The target is a bacterial antibiotic biosynthesis monooxygenase.

Target sequence: MLAVFAKCIVQKGQEGEFLKLAHALAEKSREEAKNVSYDVLTDPQGTDNAYYFLEKWQDKAGLDLHMQQQYFVDTIAAVGKISEGDLEIHLYETV

Starting nanobody, numbered sequentially rather than by an antibody scheme: QVQLVESGGGLVQAGGSLRLSCTASGRILKIYFMAWFRQAPGKEREFLATVISATDDKYYMDSVKGRFTISRDKGKNTVYLQMDSLKPEDTAVYYCTALAESEIIIQYWGQGTQVTVSS

Predicted starting complex, target first:
């Protein structure tokens, strides 16, 4: 099983718009056959404009397909307008 | 790492055409999509078009549909933006972006190429 951890820093004042986009992304992602889980997170001890994605996928092929869906590409484009820095996506395997 | 380099910008008269290109180089295991954005002075960065690597599906913002065409050279990790019927409001810095896997997956951005459309 593949785990995904990604971090997004959102421009101050754009947190509400980001959460709309992120929750819609999560909802659509959970509908994919190979998605196991999809969570949007904050760090209660971190900054209020940092958000995280914690995901599980059955395999890499499922994740690869997900990142090529139109709704994913549209969401990344919209988030790019209100985010800071680069999106970095880290992959892990469950043991 | 991966680098994106745009080229093909310049000065063109209204009604004219330009073709932008962007090449991704470095240690690339996979490209998921490549896309074009632009930013005019004093305005927000604007999405224009994207091409999905696995399916070659293409998506366009309504404002450029019918005038701009995205395409790619699969063998060269290169994306193109053919811009026809150019208007002064198309004046902007044009940026290439790619979601690509090297050691990790990152959305990479080029440094931009200036397009100026004179009336």
């Amino acid at each position: 099983m593949l785990a995904v951890f990604a971090k997004c820093i959102v421009q101050k004042g754009q947190e509400g718009e980001f959460l709309k986009l992120a929750h819609a992304l999560a909802e659509k992602s959970r509908e994919e056959a190979k998605n196991v889980s999809y969570d949007v997170l904050t760090d209660p001890q971190g900054t209020d404009n940092a958000y995280y994605f914690l995901e599980k996928w059955q395999d890499k092929a499922g994740l690869d397909l997900h990142m090529q869906q139109q709704y994913f590409v549209d969401t990344i484009a919209a988030v790019g307008k209100i985010s800071e820095g680069d999106l970095e996506i880290h992959l892990y395997e469950t043991v | 790492q991966v680098q994106l380099v745009e080229s093909g910008g310049g000065l063109v008269q209204a009604g004219g055409s330009l073709r932008l290109s962007c090449t991704a180089s470095g240690r690339i295991l996979k490209i998921y999509f490549m896309a074009w954005f632009r930013q005019a002075p004093g305005k927000e960065r604007e999405f224009l078009a994207t091409v999905i690597s696995a399916t070659d599906d293409k998506y366009y913002m309504d404002s450029v549909k019918g005038r701009f065409t995205i395409s790619r050279d699969k063998g060269k990790n290169t994306v193109y933006l053919q811009m026809d019927s150019l208007k002064p409001e198309d004046t902007a810095v044009y940026y290439c972006t790619a979601l690509a896997e090297s050691e990790i997956i990152i959305q990479y951005w080029g440094q931009g190429t200036q397009v100026t459309v004179s009336s």

All structures and outcomes here are computed, not measured, so real binding may differ.

Q: Take the starting nanobody as the reference, replaced only when a mutant beats it. Its CDR3 residue I106 rests against target E88. Which way does I106Y move predicted binding?

A: Sharply downward. The mutant has no reliable docked position. Its neighbours I105 and Q107 normally pair their backbones with a target strand, and losing a β-branched residue, which favors extended chain, may unsettle that pairing.

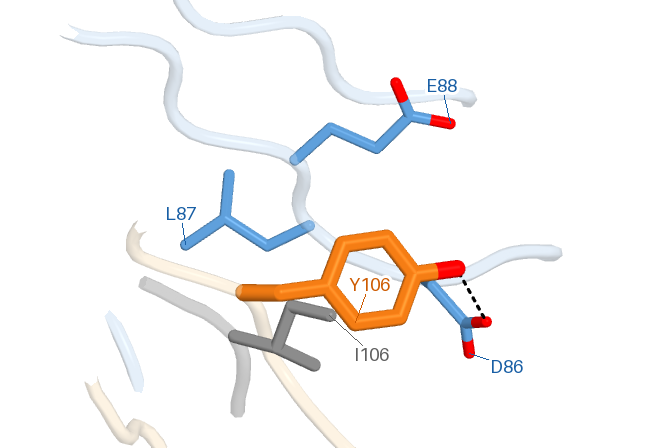
I106Y near target D86, L87 and E88, with the old side chain gray, the new one orange and target residues blue. Dashes in these pictures mark polar contacts in a single prediction; only those that persist from model to model count as bonds in the text.

Q: Binder Y32 hydrogen-bonds to target D64 and touches M67 and Q68. Binder I52 contacts target Q68 and V73, while binder S53 grazes Q68. Binder L99 meets target M67 and F72. Would Y32L/I52F/S53Q/L99R be expected to bind less well than the reference?

A: Yes, much less well, with no dependable pose. Removing the tyrosine hydroxyl and placing a charge against nonpolar residues are both plausible causes.

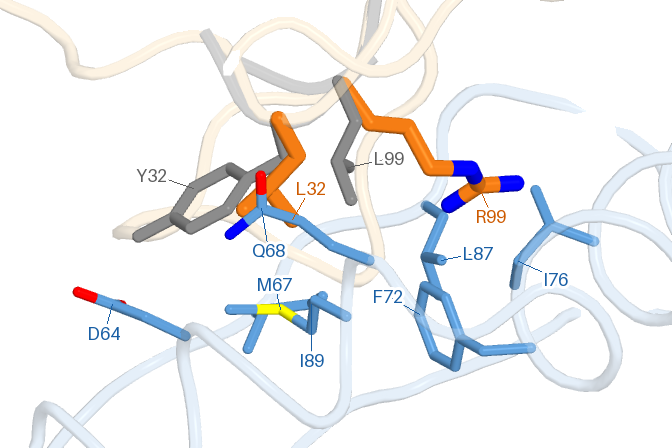
Y32L and L99R overlaid on the reference pose, near target D64, M67, Q68 and F72.

Q: Binder Y59 lies against target Q70, and binder I106 against target E88. Is Y59L/I106L predicted to be a stronger or weaker binder?

A: Far weaker. Its placement is uncertain, and the lost aromatic ring cannot be separated from the altered branching at 106.

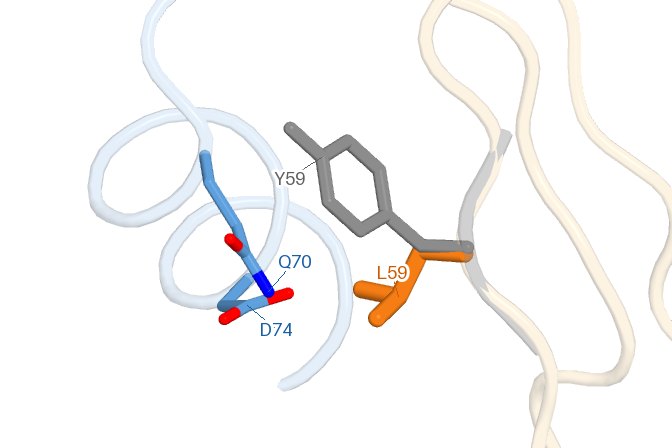
Y59L overlaid on the reference pose, near target Q70 and D74.

Q: Q107 in CDR3 makes a backbone-to-backbone hydrogen bond with target L87. Suppose Q107W were introduced. What would happen to predicted binding?

A: It would likely improve. W107 keeps the backbone bond and lays its ring against target I76, G80 and L87. Glycine has no side chain, so G80 probably leaves room for a broad, nonpolar ring between helix and strand. This mutant becomes the reference.

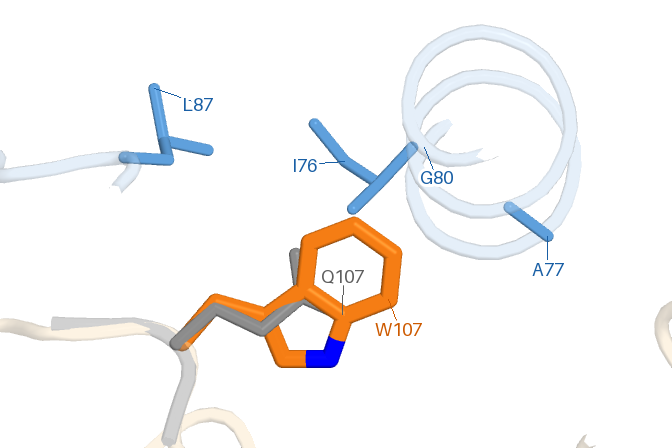
Q107W beside target I76, A77, G80 and L87.

Q: Binder I105 nestles against target M67, I89 and L91 and pairs its backbone with I89. Should I prioritize I105Y?

A: No; predicted binding falls steeply and no convincing complex forms. This largely nonpolar site probably suits a compact aliphatic side chain better than a long ring with a polar tip.

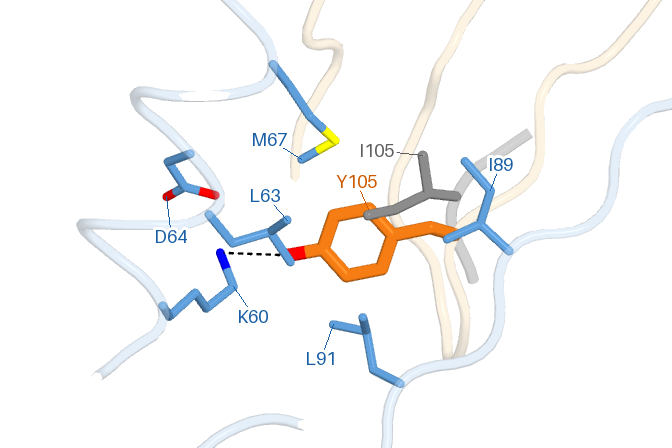
I105Y among target L63, D64, M67, I89 and L91.

Q: I52 in CDR2 contacts target Q68 and V73. In which direction does I52V shift predicted binding?

A: In neither to speak of. Valine reaches both residues, although binder I105 loses touch with target L91. The extra carbon of isoleucine seems dispensable, and the reference stands.

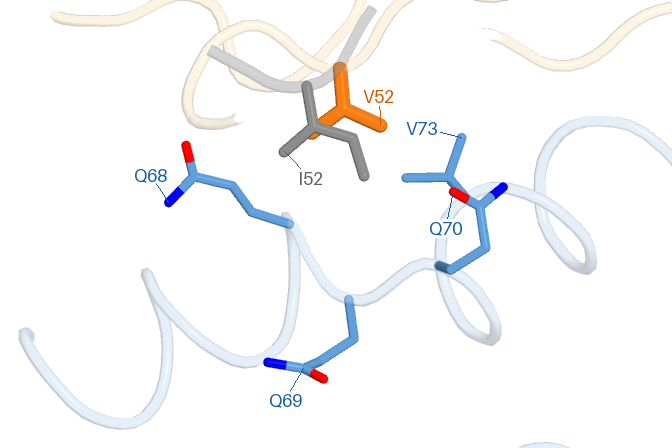
I52V near target Q68, Q70 and V73.

Q: Binder I106 still sits against target E88. Would I106L alone be expected to bind less well than the reference?

A: Yes, less well. L106 retains that contact, but binder I104 loses its own with target E88. Leucine is as large and greasy as isoleucine, so the difference probably lies in shape: branching next to the backbone may help keep this stretch extended.

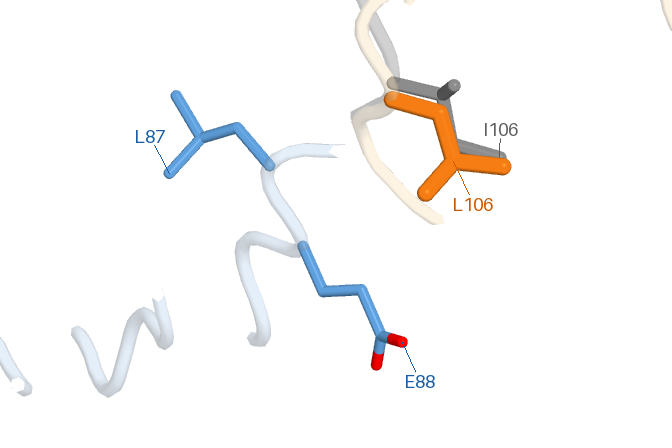
I106L beside target L87 and E88.

Q: Binder I105 engages target M67, I89 and L91, and binder I106 touches target E88. Would you call I105Y/I106K stronger or weaker in prediction?

A: Much weaker, with no trustworthy binding position. Lysine might in principle pair with target E88, but it does not rescue I105Y, which is already damaging alone.

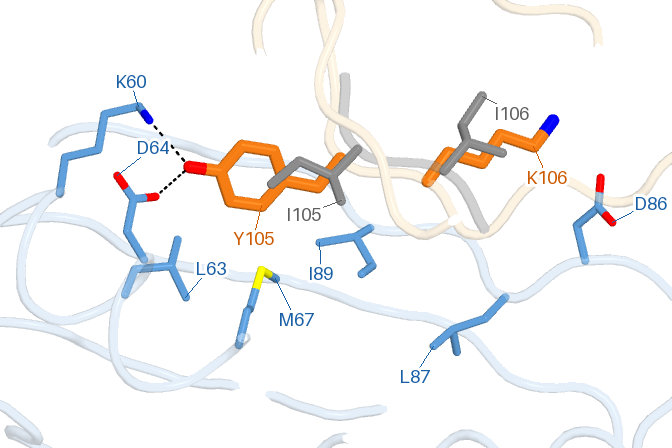
I105Y and I106K near target M67, D86, L87 and I89.

Q: Binder E101 forms a salt bridge with target K60, close to the like-charged D64. Binder I105 occupies the patch of target M67, I89 and L91. What would E101D/I105K do to predicted binding?

A: It would probably weaken greatly. The docking becomes unreliable. Burying lysine in a nonpolar patch is likely costly, and the shorter aspartate may also struggle to reach target K60.

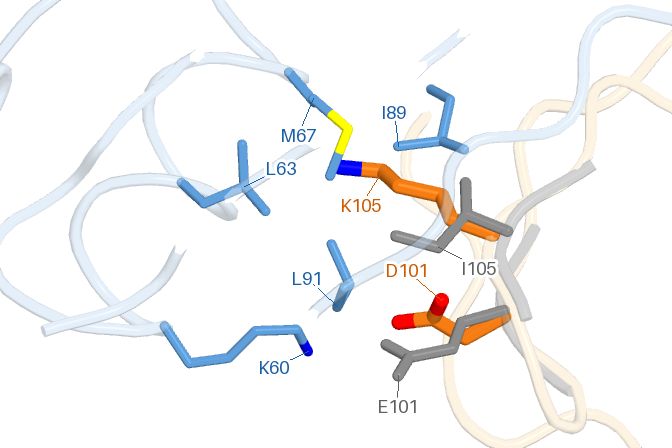
I105K and E101D overlaid on the reference pose, near target K60, M67, I89 and L91.

Q: Binder I31 brushes target Q68, and binder F33 contacts target V73 and I76. Binder I104 covers target E88 and H90, and binder I105 meets target M67, I89 and L91. Should I prioritize I31T/F33W/I104Y/I105M?

A: There is no particular reason to; predicted binding is about unchanged, so the reference stays. T31 has no lasting contact, W33 keeps target I76, Y104 keeps H90, and M105 keeps M67 and I89 along with the backbone bond.

Elsewhere, binder Y32 switches its hydrogen bond from target D64 to K60, binder Y59 reaches target V73, and binder W109 gains a backbone bond to target D86. Gains and losses may cancel. Flexible, nonpolar methionine appears tolerable at 105, at least in this company.

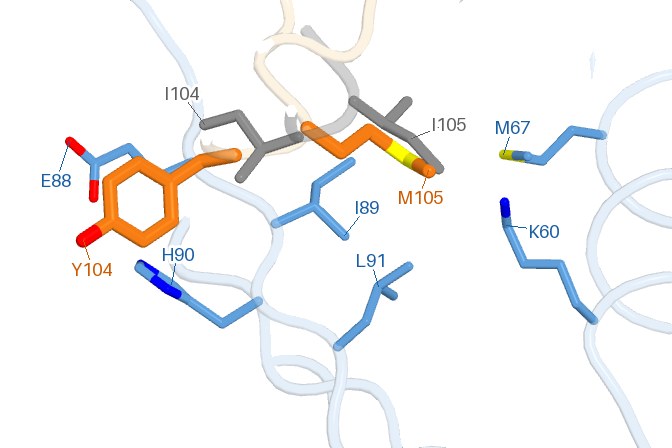
I105M and I104Y near target M67, E88, I89, H90 and L91.

Q: Binder F33 touches target V73 and I76, and binder I52 touches target Q68 and V73. Binder S53 skims target Q68, and binder I106 meets target E88. Which way does predicted binding move with F33I/I52V/S53W/I106V?

A: Strongly upward, and this mutant becomes the reference. I33 now contacts target F72, V52 keeps Q68, and V106 touches both D86 and E88, while W53 finds no regular partner. Binder Y32 adds a hydrogen bond to target K60, and binder W109 a backbone bond to target D86. Binder Y32 and A54 loosen their hold on target Q68, and binder K30 lies less closely against target D64.

A smaller residue at 33 may let the nanobody settle differently against the helical face, while valine preserves β-branching at 106. No mutation can take individual credit, though I52V alone was neutral earlier.

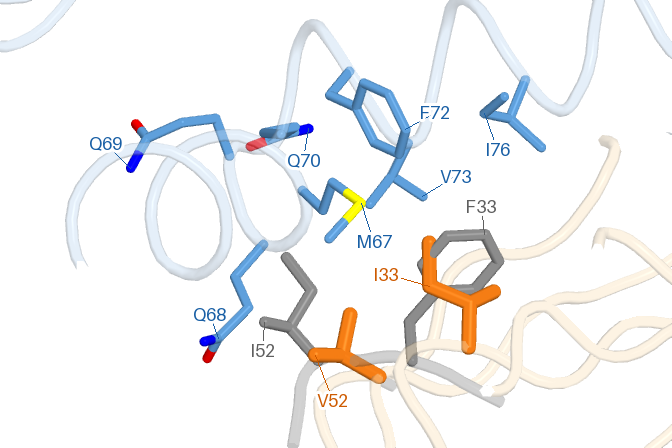
F33I and I52V near target Q68, F72, V73 and I76.

Q: Binder Y59 now lies across target Q70 and V73, and binder E101 pairs with target K60. Would Y59S/E101Y be expected to bind less well than the reference?

A: Yes, by a wide margin, and no clear pose emerges. Serine offers little of the ring's surface and tyrosine cannot form the salt bridge; either loss could be responsible.

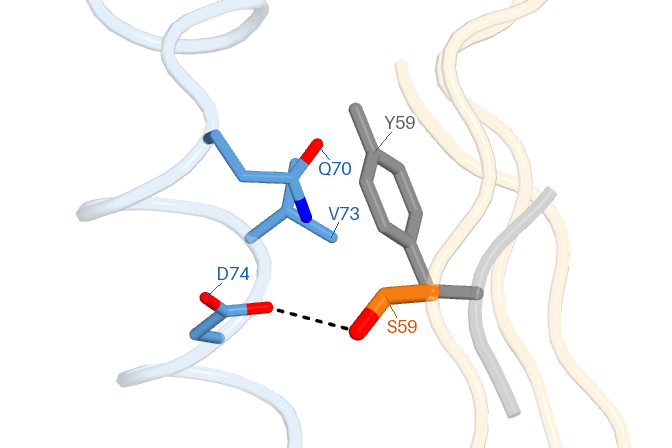
Y59S near target Q70, V73 and D74.

Q: Y32 in CDR1 hydrogen-bonds to target K60 and D64 and leans on D64 and M67. Is Y32R a stronger or weaker predicted binder?

A: Far weaker. R32 forms a salt bridge with target D64 and still touches M67, and binder Y59 gains a hydrogen bond to target Q70. But the new positive charge sits close to target K60. A neutral hydroxyl can serve both the lysine and the aspartate, whereas arginine probably attracts one and repels the other.

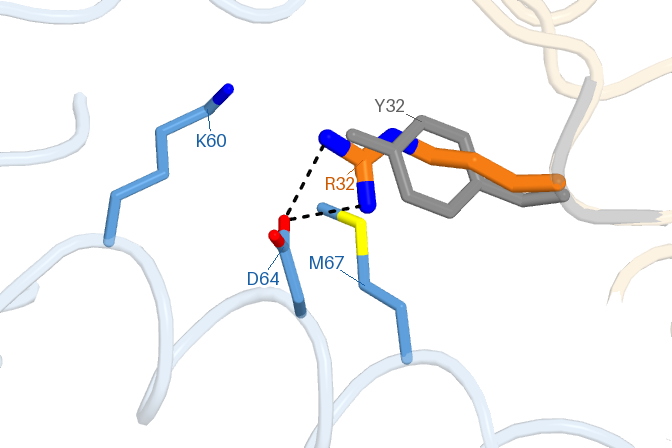
Y32R beside target K60, D64 and M67.

Q: Binder Y32 links target K60 and D64, and binder A54 just reaches target Q68. Binder E101 pairs with target K60, and binder I104 covers target E88 and H90. Suppose Y32F/A54F/E101D/I104L were introduced. What happens to predicted binding?

A: It would probably weaken severely, as no credible pose remains. Phenylalanine at 32 lacks the hydroxyl and aspartate at 101 has less reach, so both links to target K60 may suffer. The other mutations could contribute too.

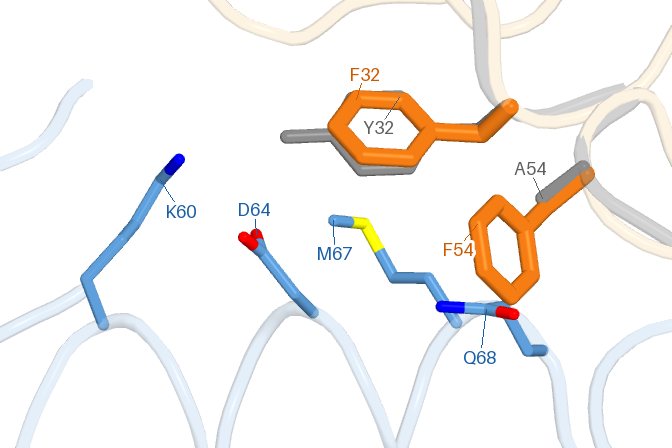
Y32F and A54F overlaid on the reference pose, near target K60, D64, M67 and Q68.

Q: S102 in CDR3 has no persistent contact with the target. Should I prioritize S102G?

A: No; predicted binding drops sharply, and the nanobody cannot be placed reliably. Contacts do not explain this. Glycine may make the loop too flexible to present the neighbouring residues that do touch the target.

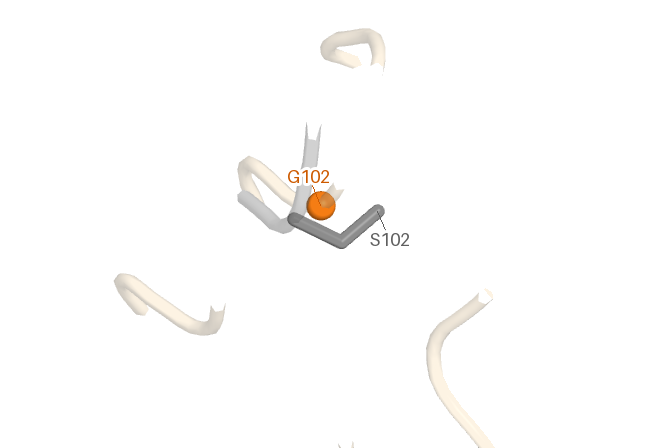
S102G, with no target residue close enough to be drawn.

Q: Neither D57 in CDR2 nor A100 in CDR3 consistently touches the target. In which direction does D57K/A100V move predicted binding?

A: Upward, making this mutant the reference. Neither new residue gains a lasting contact, and binder V106 even loses target D86, so the contacts offer no explanation. Lysine might complement the target's net negative charge, or valine might steady CDR3, but both ideas are conjecture.

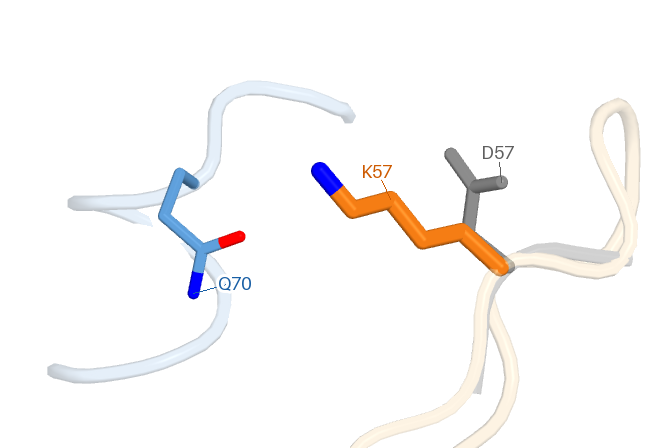
D57K near target Q70.

Q: Binder K30 forms a salt bridge with target D64 near K60, and binder Y32 hydrogen-bonds to both. Binder I104 covers target E88 and H90, and binder Y108 grazes target D86. Would K30L/Y32G/I104F/Y108P be expected to bind less well than the reference?

A: Yes, far less well, with no settled pose. The polar CDR1 side chains facing target D64 are gone, and proline may distort the backbone beside W107. The blame cannot be divided among them.

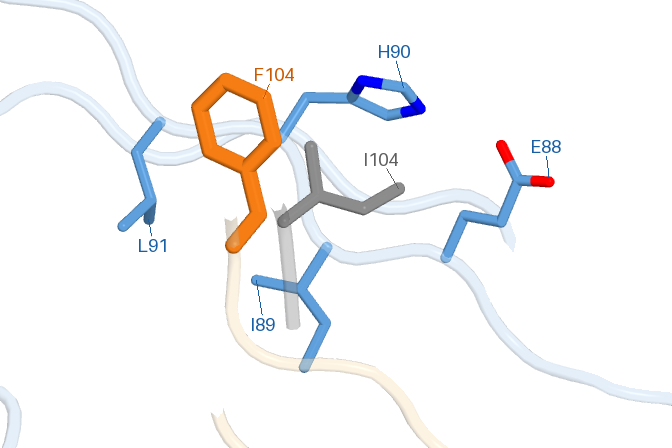
I104F overlaid on the reference pose, near target E88, I89, H90 and L91.

Q: Binder K30, Y32 and E101 make the polar links to target K60 and D64, while binder T50 lightly touches target V73. Would you call K30I/Y32H/T50G/E101F stronger or weaker in prediction?

A: Much weaker, and its position on the target is unresolved. Nonpolar residues replace the salt-bridging ones, and histidine is shorter than tyrosine, so this polar network probably comes apart.

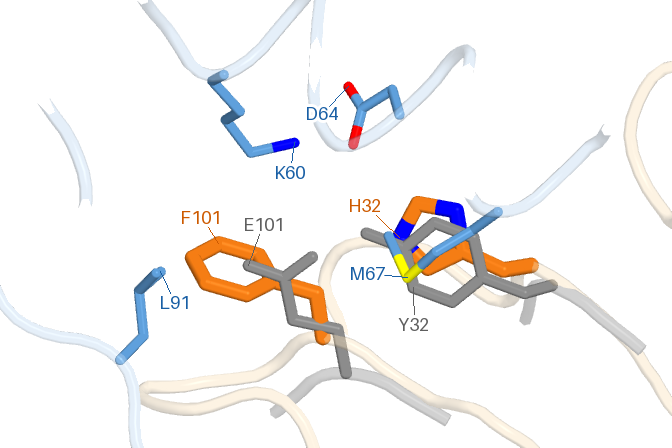
Y32H and E101F near target K60, D64, M67 and L91.

Q: Binder Y59 hydrogen-bonds to target Q70 and touches V73, and binder I104 covers target E88 and H90. Binder I105 sits against target M67, I89 and L91, and binder Y108 skims target D86. What would Y59I/I104Q/I105Y/Y108N do to predicted binding?

A: It would probably weaken greatly, despite several new contacts. Y105 keeps the old partners, adds target L63 and hydrogen-bonds to D64. Q104 keeps target H90 and bonds to the L91 backbone, N108 touches target D86, and binder K57 bonds to target Q70.

However, I59 retains only target V73, binder Y32 loses its bond to target K60, and binder V106 leaves target E88. Tyrosine can thus be accommodated at 105, but perhaps at the expense of surrounding interactions.

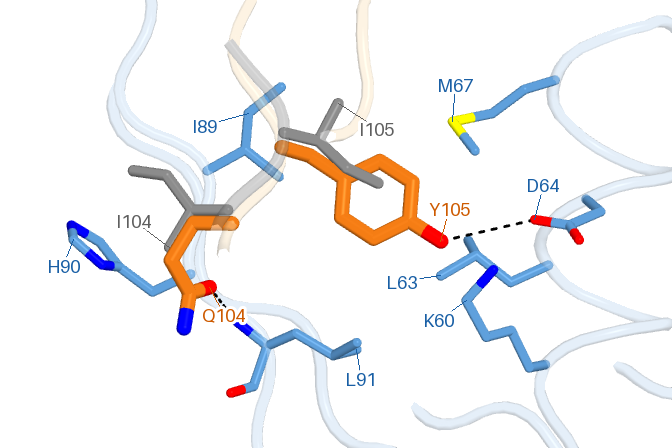
I105Y and I104Q near target L63, D64, M67, I89, H90 and L91.

The best design overall carries F33I, I52V, S53W, D57K, A100V, I106V and Q107W. It has a confidently modelled interface and is predicted to bind far better than the starting nanobody.

Final sequence: QVQLVESGGGLVQAGGSLRLSCTASGRILKIYIMAWFRQAPGKEREFLATVVWATDKKYYMDSVKGRFTISRDKGKNTVYLQMDSLKPEDTAVYYCTALVESEIIVWYWGQGTQVTVSS

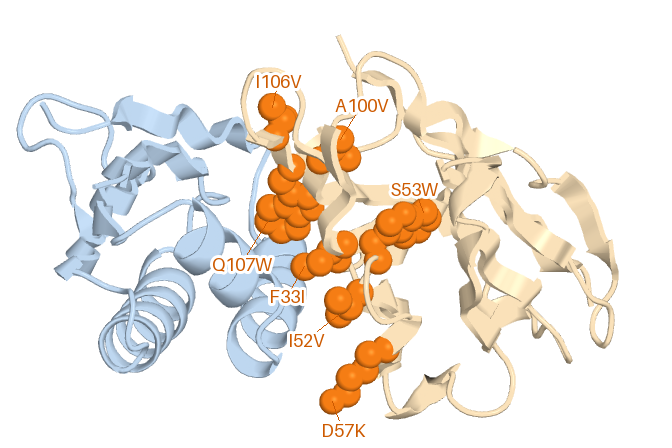
The final complex, with the target pale blue, the binder pale orange and side chains that differ from the start as orange spheres.

The predictions favor a CDR3 that runs along the target's strand, with binder 105 and 107 bonding to the backbone of target I89 and L87. Position 105 prefers an aliphatic side chain such as isoleucine against target M67, I89 and L91. Position 106 does best with β-branched valine or isoleucine. Tryptophan at 107, against target I76, V79, G80 and L87, is the only gain traced to a single mutation.

At target K60 and D64, the favored arrangement is a neutral tyrosine at binder 32, supported by binder K30 and E101. Along the helical face, binder I33 and L99 meet target F72, binder V52 meets target Q68, and binder Y59 spans target Q70 and V73. Framework F37, R45 and F47 cover the region around target A77 to K81. Support for individual residues among K30, I33, Y59, L99 and E101 is less direct, since they changed only in combinations, and these framework residues were never varied.

The predictions argue against arginine at binder 32, tyrosine at 105, tyrosine or leucine at 106 and glycine at 102, and less directly against lysine at 105 or stripping away the salt bridges. They favor preserving the shape of CDR3 and the polar network over simply adding contacts.